The target was a Cro/CI family transcriptional regulator from Anaerofustis, possibly a single domain of it.

Target sequence: MKIIRKGGVKMQLRDSLNRRIVELCDERGLSINKLANMSAIPPTTVYSMFDGKCGNPSFKTIKMICDSLDMDIKDFFDSELFINLEKGFK

Starting antibody Fv, numbered sequentially along each chain: VH: EVQLVQSGAEVKKPGESLKISCKGSGYDYTKYKIGWVRQMPGKGLEWMGYIFPIINFARYSEKFKVQVTISADKSISTAYLQWSSLKASDTAMYYCARIGGSPEGRASLSVWGQGTLVTVSS VL: DIVMTQTPLSLSVTPGQPASISCRSSQSLVNIFGDNMLHWYLQKPGQSPQLLIYEASNRASGVPDRFSGSGSGTDFTLKISRVEAEDVGVYYCMQYRQLGFTFGQGTKVEIK

Modelled complex:
Amino acid sequence: MKIIRKGGVKMQLRDSLNRRIVELCDERGLSINKLANMSAIPPTTVYSMFDGKCGNPSFKTIKMICDSLDMDIKDFFDSELFINLEKGFK
Amino acid sequence: EVQLVQSGAEVKKPGESLKISCKGSGYDYTKYKIGWVRQMPGKGLEWMGYIFPIINFARYSEKFKVQVTISADKSISTAYLQWSSLKASDTAMYYCARIGGSPEGRASLSVWGQGTLVTVSS
Amino acid sequence: DIVMTQTPLSLSVTPGQPASISCRSSQSLVNIFGDNMLHWYLQKPGQSPQLLIYEASNRASGVPDRFSGSGSGTDFTLKISRVEAEDVGVYYCMQYRQLGFTFGQGTKVEIK
């Protein structure tokens, strides 16, 4: 898989979370709508996360996704997508 | 009407760069992945990869991940397929297609562009 | 990669007669929910491909009912009950069970 960084700018956490969700869907043959439904999350909420109209998903939302996929939380974050993220404080 | 309109045919020499385009209209462009499919002369269809414009995320089949770059500019509803250095073996028809969209379900390629013929020869 | 094998690769049919195309995958295309993750496409001469059958057995919008898909797991079939002149072209199956979608080699259907 090819990971592309934007013009020298580090990835934001939201971007990596969104991409990880798409990766997991691809690997399991799931649509975004189906994953959302399995996780008891409205599909409009997931698209709002993608759109940037809301903040990062809550940790509870991430846990619900992991539970629906029968995976540990640590495995959600076991990805190159989470290396060298932009720092959350200034 | 949902449409994908691709850029015109290209005649290039080996080693040259190229960027071809696929412009979507008639739907919410950002909510659908746009895939690319290669068809070499007289051959079948080959999946290359996709771009998901809403999150600016491209994914590639293993065969193509070092050969091309897939990108999008969502402000003008356009996906791109790009080579930094063309080879004669890149001669092919290239299609873009929208992935998904009700009612045909997930991962269906229900709307296709008209194709862009790329010819690479000395 | 999941390899998709179509048979036959070429089919010459008298108008009004049935046609049958087989598609076999190197791995099961069933996801954990029991869905068969295979589509069929038709590419008519000089045209872009078009979706014909989705999820193994469902006709896409505007597709005549003479087309039907069946099968599960690794073995899938597309049938045309009565071939018409407009049905000529190349038929492809495609797996979407995993990223790195793959097409069969194509089956060219011609009129005798």

All structures and binding outcomes here were computed predictions, and none was measured in an experiment.

The first step was light N31D, at an asparagine that only grazed target Arg28 and Gly29. Predicted binding was stronger, and the variant became the running best. Light Asp31 made no consistent contact with the target, so the contacts did not explain the gain.

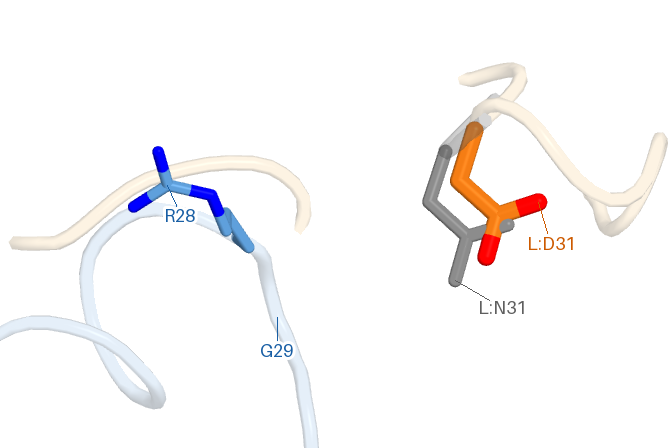
Light N31D near target Arg28 and Gly29, with the old side chain in gray, the new one in orange and target residues in blue. Here and below, any dashes link polar atoms that lie close in one sampled model; only those that persist from model to model count as bonds in the text.

Heavy K33H replaced a lysine that formed a salt bridge with target Asp26. Predicted affinity decreased sharply, and the mutation was dropped. The variant could not be placed reliably on the target. Histidine is shorter and mostly uncharged, so it probably could not sustain the pairing with the carboxylate.

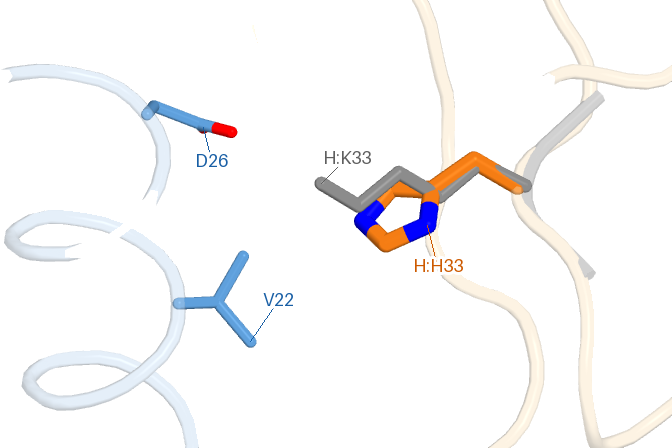
Heavy K33H overlaid on the earlier pose, with target Val22 and Asp26.

Heavy I55E changed an isoleucine nestled against target Asn18, Arg19, Val22 and Phe50. The result was a large predicted loss, and the isoleucine stayed. No dependable binding pose emerged, plausibly because burying a charge against valine and phenylalanine is costly.

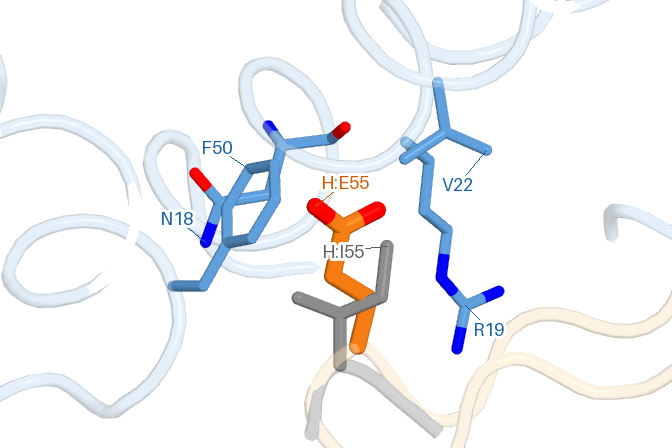
Heavy I55E overlaid on the earlier pose, with target Asn18, Arg19, Val22 and Phe50.

The next step paired heavy F57I with light F33G. Heavy Phe57 had rested on target Arg19, Val22 and Glu23, and light Phe33 on target Leu30, Lys34 and Met38. Predicted binding was far weaker, and neither mutation was kept. The modelled complex was uncertain. Removing both rings probably cost packing, though their shares could not be separated.

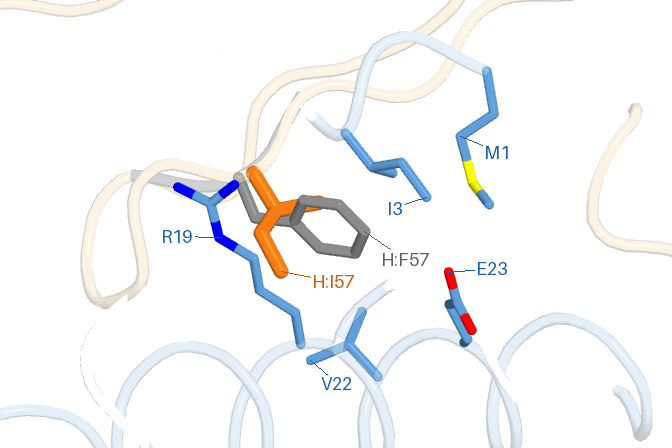
Heavy F57I overlaid on the earlier pose, with target Arg19, Val22 and Glu23.

Heavy K31I, I55N and A58Y came together. Heavy Lys31 had lain against target Tyr47 and heavy Ile55 against the patch around target Val22 and Phe50, while heavy Ala58 had no lasting contact. The set was predicted to diminish binding greatly and was discarded. No reliable pose was found. A polar residue at heavy 55 was a plausible cause, given I55E, but was not isolated here.

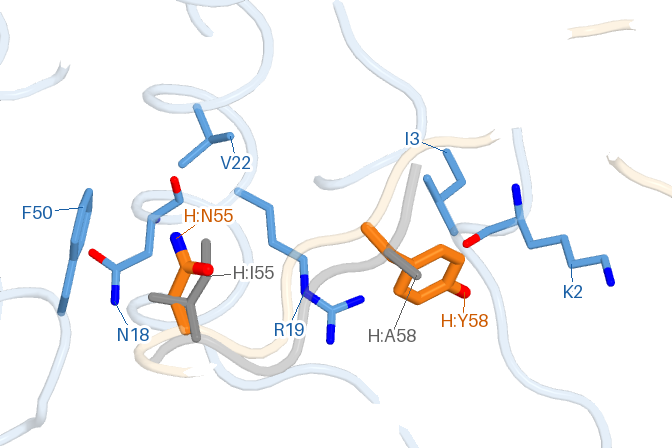
Heavy I55N and A58Y overlaid on the earlier pose, with target Asn18, Arg19, Val22 and Phe50.

Heavy G101D added a side chain in CDR-H3, where glycine had made no regular contact. Predicted affinity increased, and the mutation was carried forward. Heavy Asp101 hydrogen-bonded to target Asn33, suggesting that the carboxylate reached a polar site that glycine had left unused.

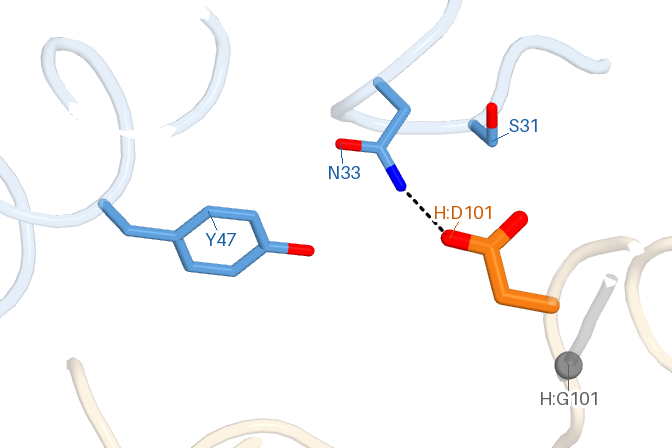
Heavy G101D with target Ser31, Asn33 and Tyr47.

Heavy A107R was combined with light L99R. The alanine had no stable contact, and the leucine leaned on target Asp26. The pair was predicted to boost binding and entered the running best. Heavy Arg107 formed a salt bridge with target Asp26 and lay along Gly29, Leu30 and Ser31, while light Arg99 touched Asp26 and shared a backbone hydrogen bond with it. Nearby, target Lys34 paired with light Asp35 but also came close to the like-charged heavy Arg106. The reach and charge of heavy Arg107 probably suited the acidic site and adjoining loop.

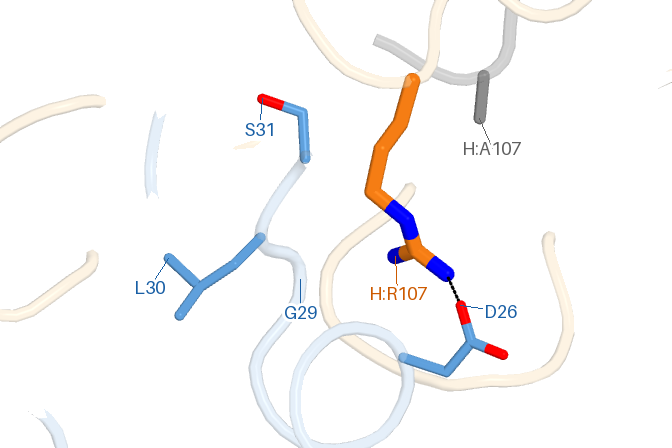
Heavy A107R with target Asp26, Gly29, Leu30 and Ser31.

Light D31N, F33A and Y96T followed, the first restoring the starting residue. Light Asp31 had no persistent contact, light Phe33 sat against target Lys34 and Met38, and light Tyr96 brushed target Gly29. This step brought a predicted gain, and all three were kept. Light Asn31 hydrogen-bonded to the target Gly29 backbone, light Ala33 still touched Lys34, and light Thr96 remained marginal. Heavy Asp101 and Arg107 gained hydrogen bonds to the backbones of target Ile32 and Leu30, respectively, while heavy Arg106 lost its bond to Gly29. The target loop may have seated better, but no single mutation could be credited.

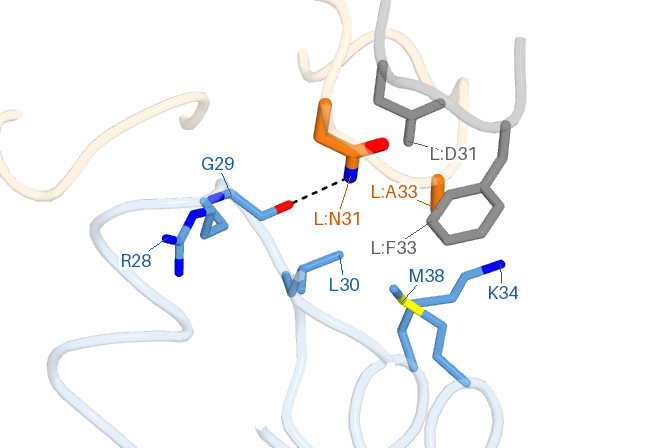
Light F33A and D31N with target Gly29, Leu30, Lys34 and Met38.

Another step joined heavy F57H and R106N with light A33Y. Heavy Phe57 had covered target Arg19, Val22 and Glu23, heavy Arg106 had touched target Ser31 near Lys34, and light Ala33 had met Lys34. Predicted binding was weaker, so the running best stood. Heavy Asn106 hydrogen-bonded to target Ser31 and light Tyr33 reached Met38, but heavy His57 retained only Arg19, and the backbone hydrogen bond between heavy Asn56 and target Arg19 disappeared. Poorer coverage of that helix may have outweighed the additions.

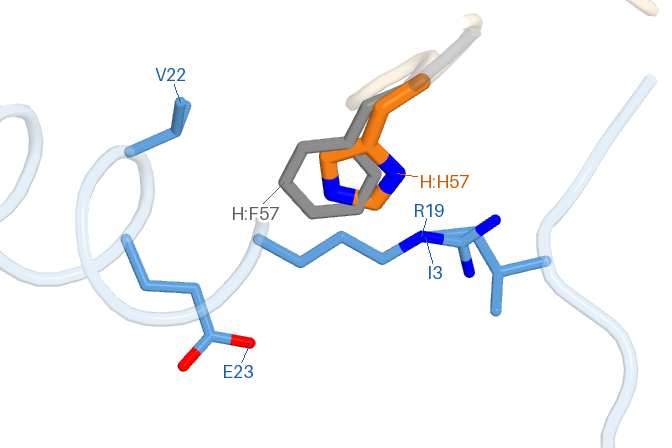
Heavy F57H with target Arg19, Val22 and Glu23.

Heavy I54L and I55F were tried with light R97K. Heavy Ile54 had contacted target Phe50 and Asp51, next to heavy Ile55 on its patch. Light Arg97 had lain against target Arg28 and hydrogen-bonded to the backbones of Glu27 and Gly29. Predicted affinity decreased steeply, and the set was dropped. With no trustworthy pose, the cause stayed open: the ring may have crowded the patch, or lysine may have failed to replace arginine's hydrogen bonding.

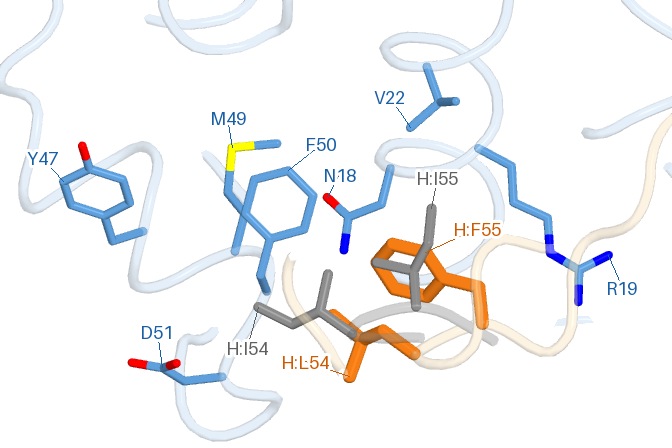
Heavy I55F and I54L overlaid on the earlier pose, with target Val22, Phe50 and Asp51.

Light R99L reverted an arginine that by then only skimmed target Asp26. Predicted binding was essentially unchanged, and the running best kept arginine. Leucine made similarly faint contact, suggesting that heavy A107R had supplied most of the earlier pair's benefit.

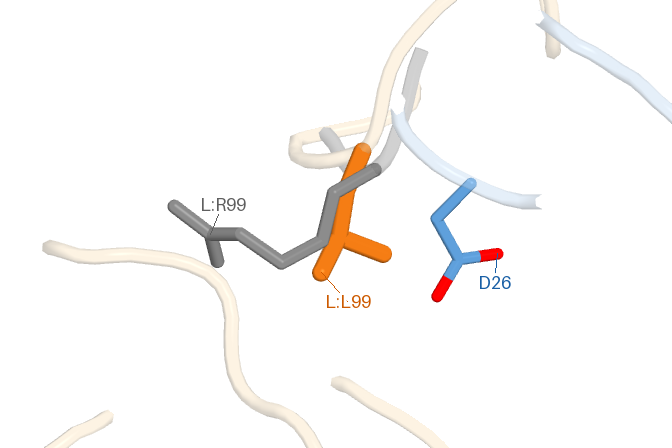
Light R99L with target Asp26.

Heavy I54W, F57W and S102Q enlarged three side chains. The isoleucine had touched target Phe50 and Asp51, the phenylalanine had spanned Arg19, Val22 and Glu23, and the serine had hydrogen-bonded to target Asn33. They were predicted to diminish binding and were not retained. Heavy Trp54 additionally reached target Tyr47, but heavy Trp57 lost Glu23, heavy Gln102 touched Asn33 without the hydrogen bond, and heavy Asn56 lost its bond to Arg19. The added bulk seemed to disturb the fit.

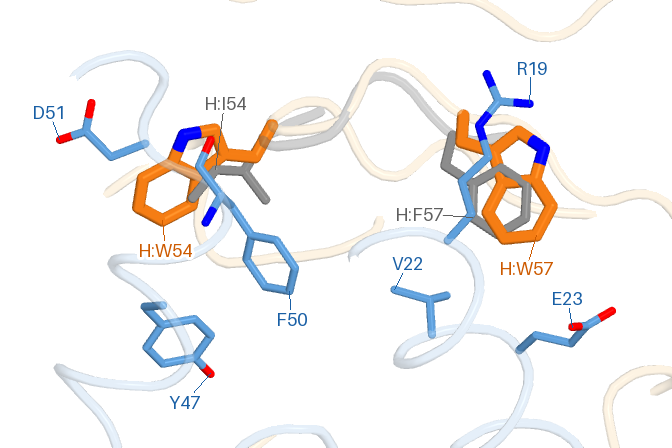
Heavy F57W and I54W with target Arg19, Val22, Glu23, Tyr47, Phe50 and Asp51.

Heavy Y50A, I54F and I55W all fell in CDR-H2. The tyrosine had pressed against and hydrogen-bonded to target Asp26, and both isoleucines had met target Phe50 and nearby residues. A large predicted loss left the running best in place. The variant had no well-defined pose, and either the missing tyrosine or the bulky rings could have been responsible.

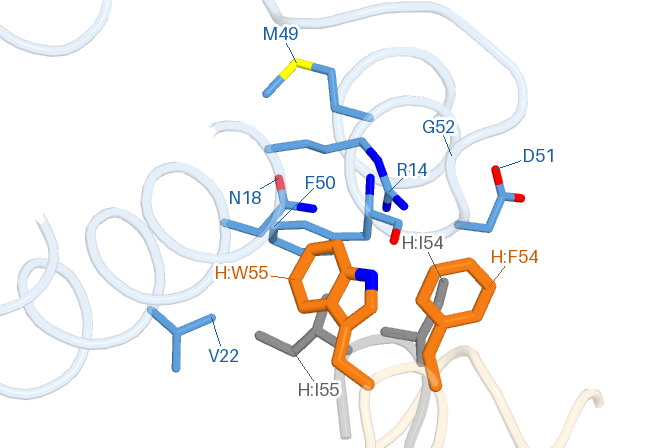
Heavy I55W and I54F overlaid on the earlier pose, with target Asn18, Val22, Phe50 and Asp51.

Heavy Y50R changed only that tyrosine partner of target Asp26. Predicted affinity decreased, and tyrosine was retained. Heavy Arg50 formed a salt bridge with Asp26, but heavy Arg107 lost its own, and heavy Arg59 came away from target Glu23. The extra positive charge probably competed for an aspartate that was already well served.

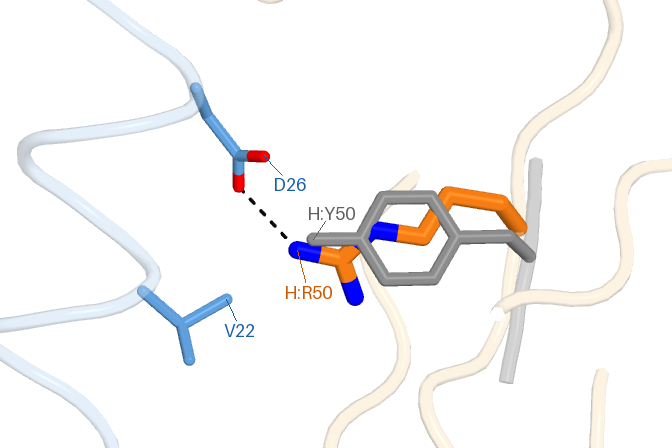
Heavy Y50R with target Val22 and Asp26.

Heavy D101K reversed the charge of a residue that hydrogen-bonded to target Ser31 and the backbones of Ile32 and Asn33. Predicted binding was much weaker, and aspartate stayed. No convincing pose remained, likely because this site offered hydrogen-bond donors, which a carboxylate can pair with and a lysine side chain cannot.

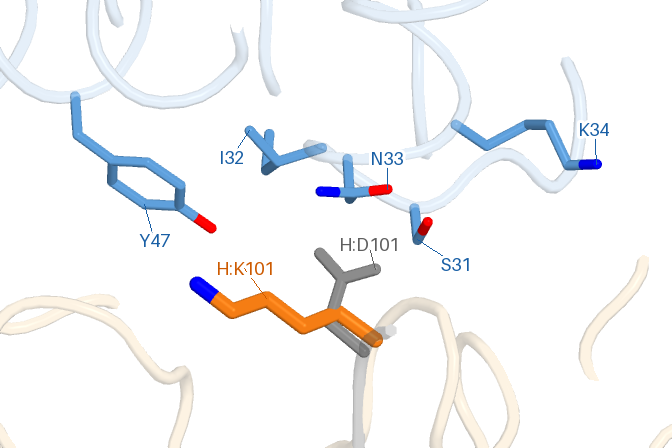
Heavy D101K overlaid on the earlier pose, with target Ser31, Ile32, Asn33 and Lys34.

The best design overall carried heavy G101D and A107R with light F33A, Y96T and L99R, and its predicted binding was far stronger than that of the start.

Final sequence: VH: EVQLVQSGAEVKKPGESLKISCKGSGYDYTKYKIGWVRQMPGKGLEWMGYIFPIINFARYSEKFKVQVTISADKSISTAYLQWSSLKASDTAMYYCARIGDSPEGRRSLSVWGQGTLVTVSS VL: DIVMTQTPLSLSVTPGQPASISCRSSQSLVNIAGDNMLHWYLQKPGQSPQLLIYEASNRASGVPDRFSGSGSGTDFTLKISRVEAEDVGVYYCMQTRQRGFTFGQGTKVEIK

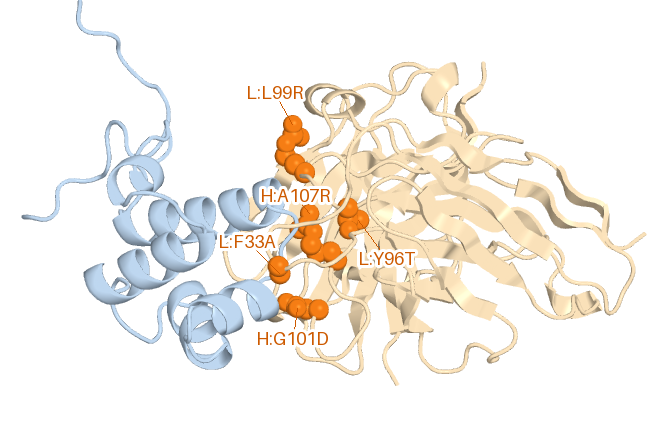
The whole final complex, with the target in pale blue, the binder in pale orange and side chains that differ from the start as orange spheres.

The predictions favored a binder that surrounded target Asp26 with long, positive side chains at heavy 33, 59 and 107, plus a neutral, hydrogen-bonding tyrosine at heavy 50. On the helical surface around target Val22 and Phe50, they favored closely fitting hydrophobic residues: heavy Phe52, Ile54, Phe57 and especially Ile55. From target Glu27 to Asn33, they favored partners for the backbone, with a short acidic acceptor at heavy 101 and hydrogen bonds from heavy Arg107, light Asn31 and light Arg97. Light 33 did not need a ring in the final setting, and light 99 accepted arginine or leucine.

The clearest things to avoid were histidine at heavy 33, a negative charge at heavy 55, and a positive charge at heavy 50 or 101. Larger rings at heavy 54, 55 and 57, and smaller residues at heavy 57, were also disfavored, although they were tried only alongside other mutations.